Side-chain swaps in a minibinder against a Desulfuromonadales histidine kinase

The target was a histidine kinase from Desulfuromonadales, possibly a single domain of it.

Target sequence: MITLLIVDDSPIARQILKKCLPKEDNYSIIEACNGQEALEKFRQFRPEITFMDMTMPVMDGFQAIAEIKKLDPQAIIIAATADVQKKAKQRIADLGALMHLPKPASPKAVRDALAKAEQALREQI

Starting binder sequence: GPAVRRIYRDGVELMEAAADDDEYFDFLMPVTEEEIRRQAGDDPALAYRTIKRLREVMRRRRAARQ

Structure prediction before any mutation:
Amino acid sequence: MITLLIVDDSPIARQILKKCLPKEDNYSIIEACNGQEALEKFRQFRPEITFMDMTMPVMDGFQAIAEIKKLDPQAIIIAATADVQKKAKQRIADLGALMHLPKPASPKAVRDALAKAEQALREQI
Amino acid sequence: GPAVRRIYRDGVELMEAAADDDEYFDFLMPVTEEEIRRQAGDDPALAYRTIKRLREVMRRRRAARQ
């Protein structure tokens, strides 16, 4: 069973992402409402896949990704953002995120992201 | 309460961003309605009024984009 950490300060955004998950798969879901809580829960639970909202007010997603990567350089993080500009995508990649996910989340985009993340997990052994 | 108001506002913004994609809009609306009911708890009148207002607002905004 794969454990997902979903980080977003909007309850509806977290609910939407949960509804996008493939129904045929069983995931254990952990939620966080800001970057600080995300780091605490990552340290405690070590989720296999993290969906990180990039615009949160307390500790923004960029800072949260950097801190998680210090704890685990192999952490698999999907960066969710509405900012699709090339420069923003490059900053996300430079931090070591696996990929970008456009907000609002959609079933197809989330399924594709999970497939890529699960392949990356398999390659880590 | 305040949680229901937050869900309503966030939901309008999300569905407005999806207004030109009918399939995606039809996916988002029931998710938002479900969350409104969840946050309203034992106050079904609050959930009903909030969902009714949401449906009317989104109907009007989608019609205006036509």

Every structure and outcome below reflects how a predictive model saw the interface, and none was measured in a laboratory.

The first variant changed the binder's Glu35 to Asp, in its second helix, and was predicted to improve binding. The starting design had no reliable placement on the target, whereas Asp35 rested against the target's Ile12. The shorter side chain may have fitted there more easily, though one contact hardly explains the difference. This variant became the template, the design on which further swaps were made.

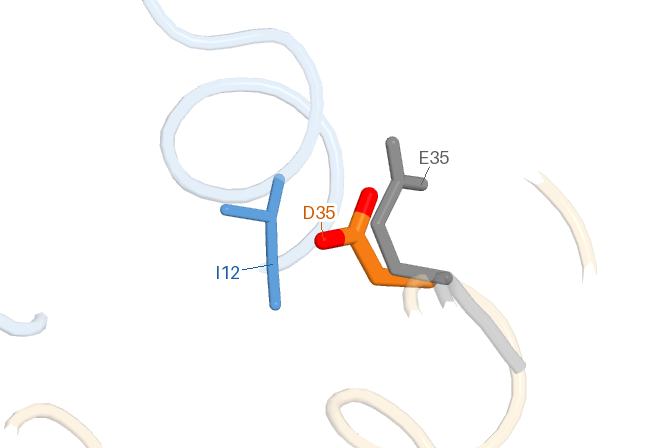
Glu35 to Asp beside the target's Ile12, with the old side chain gray, the new one orange and target residues blue. Each close-up shows one of several predicted models, with close polar atoms joined by dashes; only those that persist from model to model count as bonds in the text.

Ala17 to Ile, in the first helix, was combined with Phe27 to Arg, in the second, and the predicted effect was strongly negative. Ala17 had touched the target's Pro104, and Phe27 had lain against its Lys19, Cys20 and Pro107. The variant could not be placed with confidence. A positive charge beside Lys19 was a plausible cause, but the two swaps could not be separated.

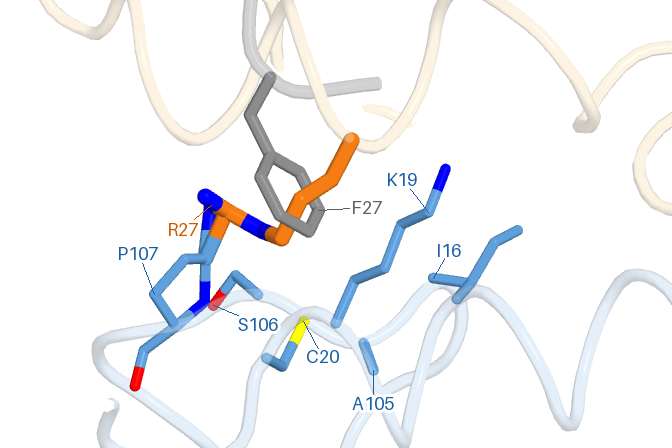
Phe27 to Arg, with the target's Ile16, Lys19, Cys20 and Pro107.

Changing Tyr24 to Ile, in the second helix, made the binder far less likely to bind, by the model. The tyrosine had covered the target from Pro104 to Pro107 and hydrogen-bonded to the loop backbone at Pro104 and Ala105. Isoleucine has neither a ring nor a polar group, which may be why no dependable complex emerged.

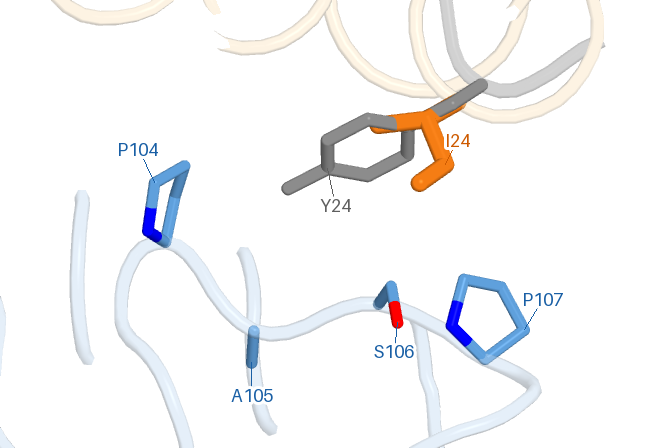
Tyr24 to Ile, with the target's Pro104 to Pro107.

Three swaps in the second helix, Tyr24 to Thr, Leu28 to Ala and Arg38 to Glu, were together expected to reduce affinity sharply. They removed the ring on the target's loop, shortened the leucine that met its Ile16 and reversed a charge that only grazed its Pro11. The binder's placement became uncertain, perhaps because so much contact surface went at once.

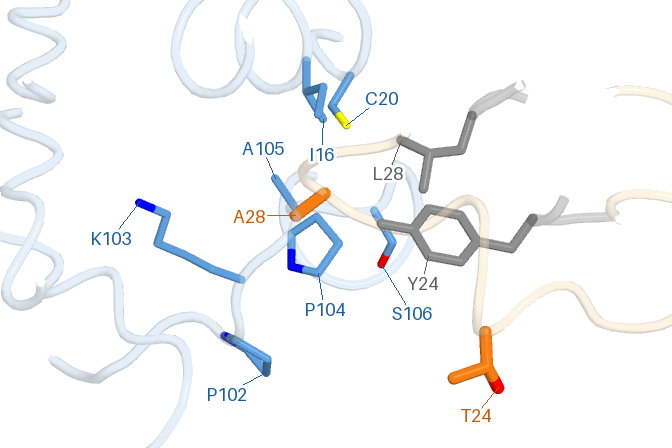
Tyr24 to Thr and Leu28 to Ala, with the target's Ile16, Cys20 and Pro102 to Ser106.

Leu28 to Met, tried alone, was predicted to impair binding severely. The leucine had pressed against the target's Ile16, and with methionine the model settled on no clear arrangement. Since both are hydrophobic, the site may have preferred leucine's branched shape to a longer, more flexible chain.

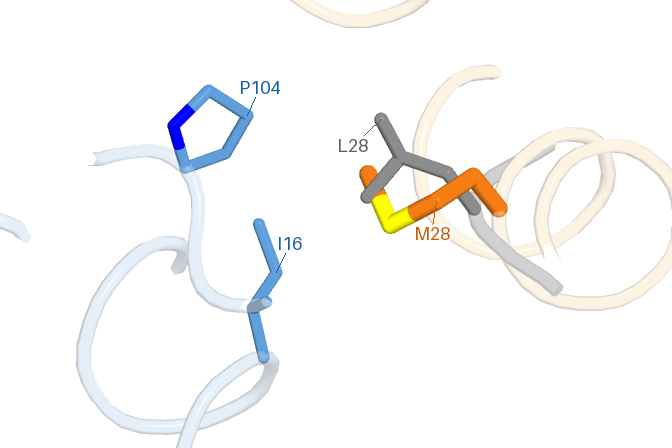
Leu28 to Met, with the target's Ile16 and Pro104.

For Glu34 to Phe, also in the second helix, the predicted effect was large and negative. Glu34 had formed a salt bridge with the target's Lys19 and a hydrogen bond with its Gln15. Phenylalanine can make neither, which probably explained the loss of a well-defined complex.

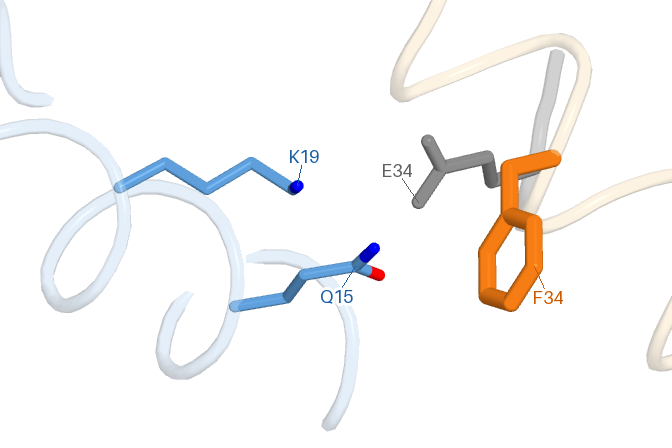
Glu34 to Phe, with the target's Gln15 and Lys19.

Tyr24 to His was expected to enhance affinity. Histidine kept both hydrogen bonds to the target's loop backbone and still lay against Pro104 and Ser106, although it packed less against Ala105 and Pro107. The binder's Leu28 also gained contact with Pro104. A smaller ring that could still donate a hydrogen bond may have let the helix settle closer. His24 was carried forward.

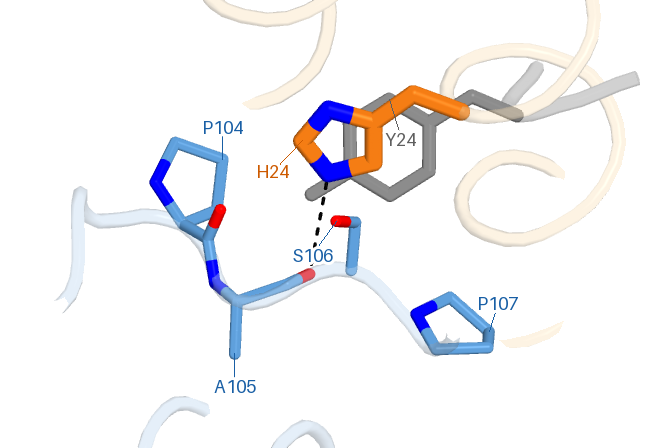
Tyr24 to His, with the target's Pro104 to Pro107.

With Thr32 to Ile in the second helix and Arg61 to Met in the third, the design was more likely to bind, by the model. Thr32 had made no consistent contact, but Ile32 reached the target's Ile12, as did the binder's Ile7 and Asp10. Position 61 stayed clear of the target. Better burial of Ile12 was the likelier explanation, although neither swap was tested alone. Both entered the template.

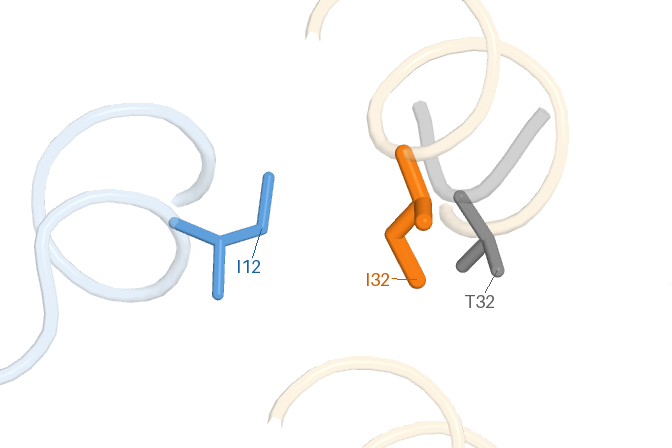
Thr32 to Ile, with the target's Ile12.

Gly11 to Phe, in the first helix, was predicted to impair binding. The ring packed against the target's Ile12, which glycine had only brushed. However, the binder's Ile7 lost contact with Ile12, and its Arg6 lost a salt bridge and backbone hydrogen bond to the target's Asp9. The added bulk may have displaced this end of the helix, and the template stood.

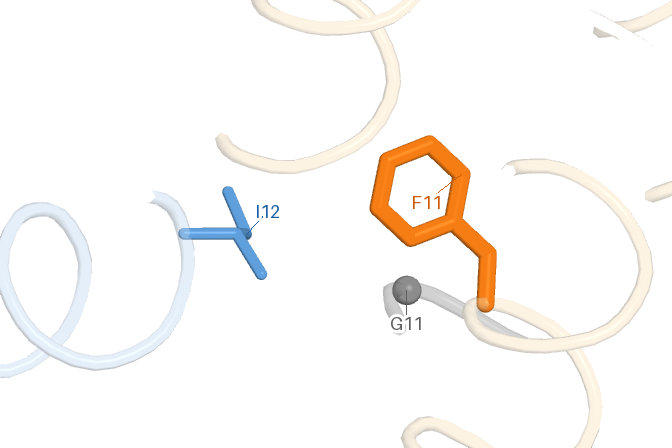
Gly11 to Phe, with the target's Ile12.

The next variant combined Arg6 to Thr, Ile32 to Thr and Glu34 to Tyr, and was expected to reduce affinity greatly. The original residues had supplied salt bridges to the target's Asp9 and Lys19 and hydrophobic cover for its Ile12. No trustworthy complex remained, and any of these losses could have contributed.

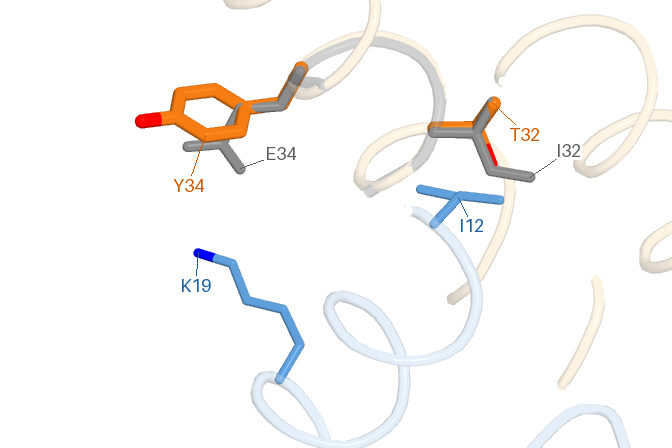
Glu34 to Tyr and Ile32 to Thr, with the target's Ile12 and Lys19.

His24 to Phe left the binder much less likely to bind, by the model, which could no longer place it reliably. Phenylalanine kept a ring but could not replace the hydrogen bonds to the target's Pro104 and Ala105. Together with the tyrosine and isoleucine results, this suggested that the loop needed a hydrogen-bond donor as well as packing.

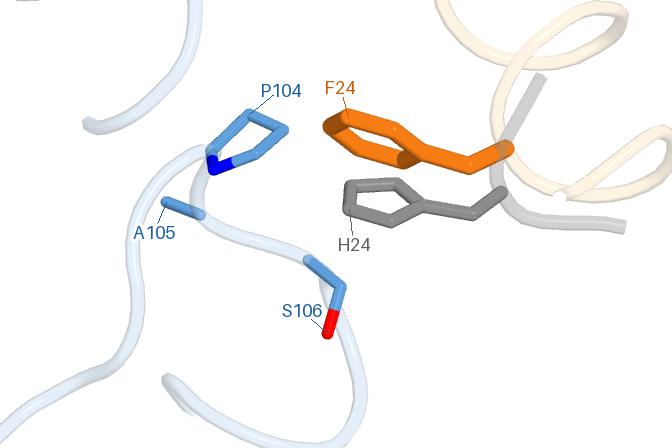
His24 to Phe, with the target's Pro104, Ala105 and Ser106.

The predicted effect of Phe27 to Leu was strongly negative. Leucine still touched the target's Lys19 and Cys20, but met Ile16 in place of Pro107. The binder's Glu23 and His24 picked up Pro107, and Glu23 paired with the target's Arg111, while Arg6 and Ile7 lost their hold on Asp9 and Ile12. The binder seemed to have shifted without the broad ring, and the new contacts did not compensate.

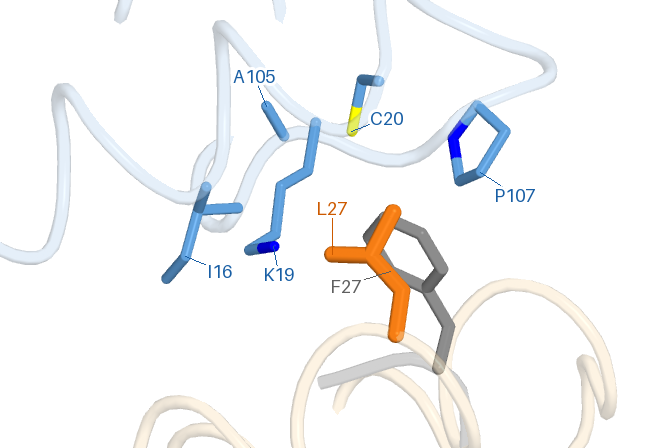
Phe27 to Leu, with the target's Ile16, Lys19, Cys20 and Pro107.

Asp10 to Glu, Gly11 to Ala and Val31 to Leu together left predicted binding about the same. Glu10 preserved the hydrogen bond to the target's Ser10 and the contact with Ile12, Leu31 stayed on Ile16 and Lys19 from the second helix, and Ala11 made no lasting contact. The binder's Leu14 gained Ile12, while Arg6 and Ile7 again lost their partners, so that loss was not always costly. The template was retained.

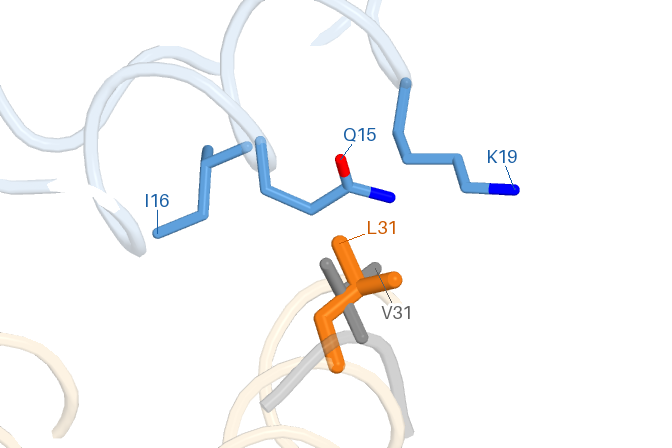
Val31 to Leu, with the target's Gln15, Ile16 and Lys19.

Phe27 to Ala was predicted to impair binding heavily. A methyl group could not span the target's Lys19, Cys20 and Pro107, and the binder had no secure placement. As with leucine, the result pointed to a need for a large, flat side chain.

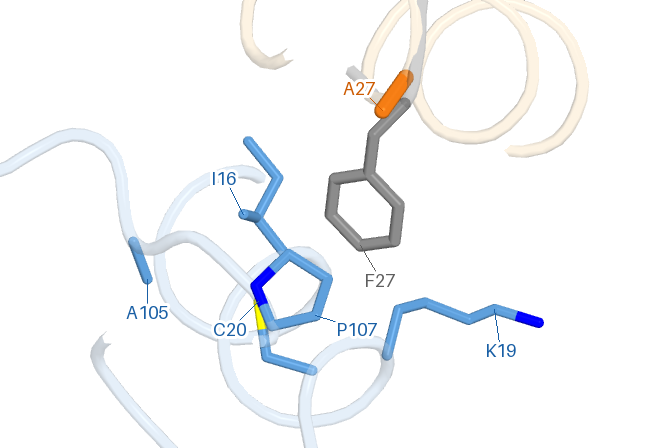
Phe27 to Ala, with the target's Ile16, Lys19, Cys20 and Pro107.

Ile7 to Asn and Asp10 to Asn, combined with Phe27 to Ala, were expected to reduce affinity markedly. Ile7 and Asp10 had both touched the target's Ile12, and Asp10 had bonded to its Ser10. The complex was again poorly defined, but Ala27 had done that alone, so little could be learned about the asparagines.

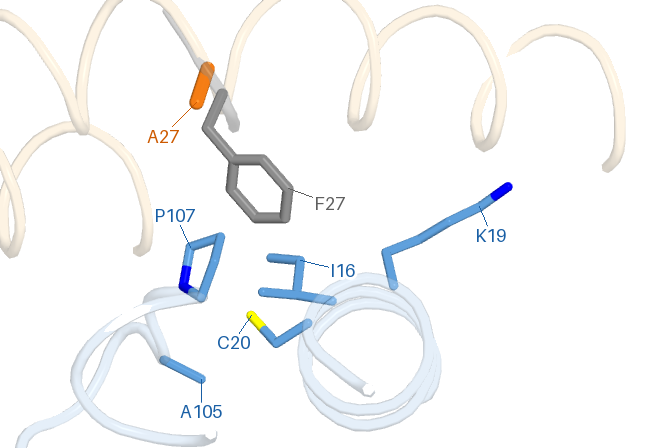
Phe27 to Ala in the triple variant, with the target's Lys19, Cys20 and Pro107.

Leu14 to Phe, in the first helix, was predicted to improve binding. Leucine had reached only the target's Pro104, whereas phenylalanine also met Ile12, Ala13, Ile16 and Lys103. The ring appeared to fill a largely nonpolar space between the target's helix and loop, and it joined the template.

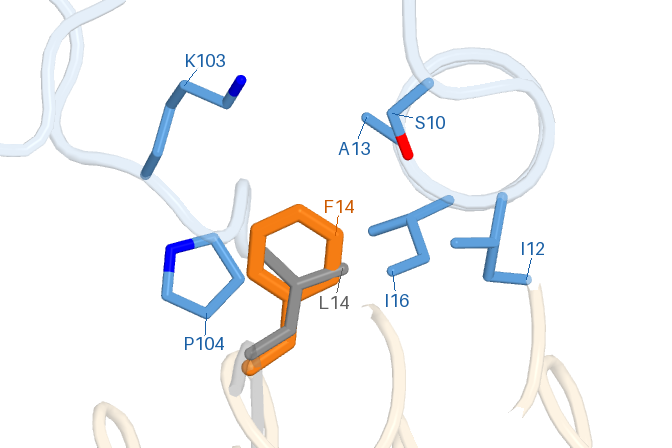
Leu14 to Phe, with the target's Ile12, Ala13, Ile16, Lys103 and Pro104.

Pro44 to Lys, in the third helix, had essentially no predicted effect. Neither residue engaged the target, and the only loss was a contact between the binder's Val31 and the target's Gln15. The swap was not kept.

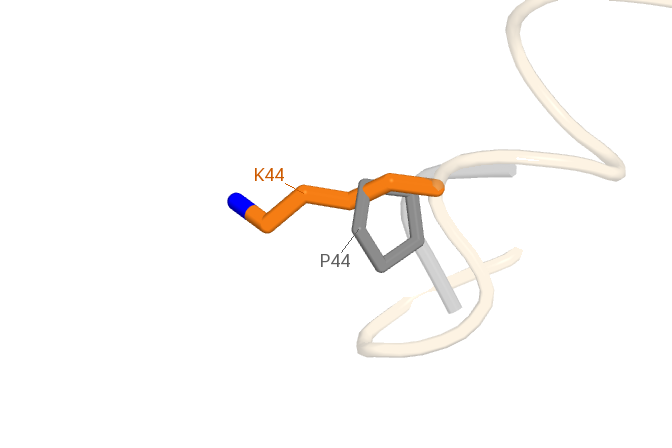
Pro44 to Lys, with no target residue near enough to show.

Met15 to Leu, Pro30 to Asp and Met58 to Glu, one in each helix, were jointly expected to enhance affinity. None of these positions touched the target consistently before or after, so contacts did not explain the gain. Removing a proline from the second helix might have steadied the fold, but that swap was not isolated. All three were carried forward.

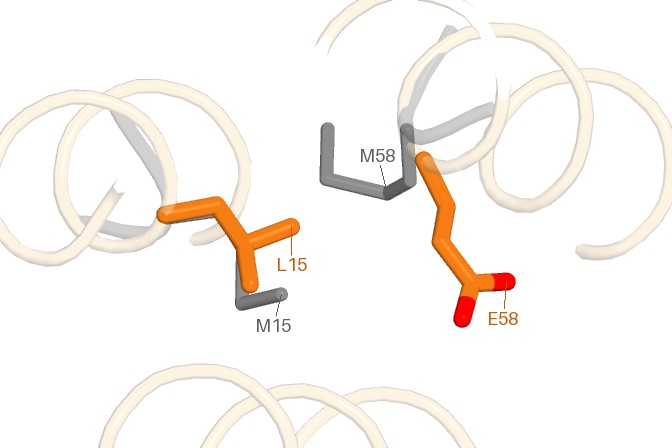
Met15 to Leu and Met58 to Glu, with no target residue near enough to show.

Ala17 to Glu made the design neither more nor less likely to bind, by the model. Glutamate touched the target's Pro104 just as alanine had, suggesting room for a longer, charged chain at this position. The template kept its alanine.

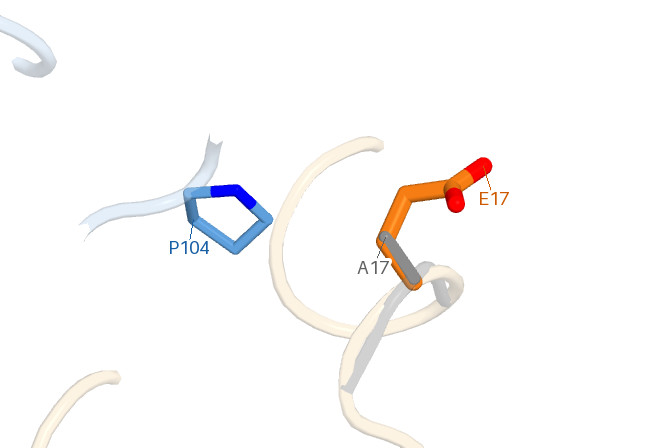
Ala17 to Glu, with the target's Pro104.

The best design was therefore the template carrying Phe14, Leu15, His24, Asp30, Ile32, Asp35, Glu58 and Met61. It was predicted to bind far better than the starting design, and its interface was modelled with confidence.

Final binder sequence: GPAVRRIYRDGVEFLEAAADDDEHFDFLMDVIEEDIRRQAGDDPALAYRTIKRLREVERRMRAARQ

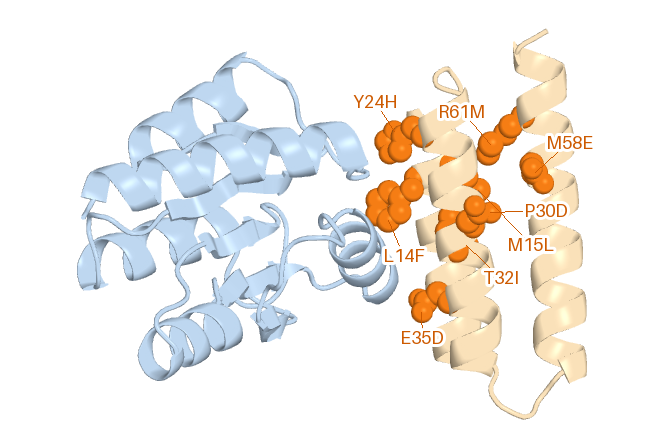
The final complex, with the target pale blue, the binder pale orange and the side chains that differ from the start as orange spheres.

For this target, the predictions favored a hydrophobic center supplied by the binder's first two helices. Phe14 bridged the target's helix and loop, Phe27 covered Lys19, Cys20 and Pro107, Leu28 and Val31 lay on Ile16, and Ile7 and Ile32 flanked Ile12. Position 24 was best served by a ring able to hydrogen-bond to the backbone around Ala105, with histidine preferred to tyrosine. At the rim, the model favored an acid at 34 facing Lys19 and the shorter acid at 35, beside Ile12 and Gln15. Arg6 and Asp10 added polar links to the target's Asp9 and Ser10, although their individual worth was not established.

The predictions argued against smaller side chains at binder position 27, purely nonpolar ones at 24, methionine at 28, an aromatic ring in place of Glu34 and a bulky residue at 11. Positions 17 and 44 tolerated the charged residues tried there.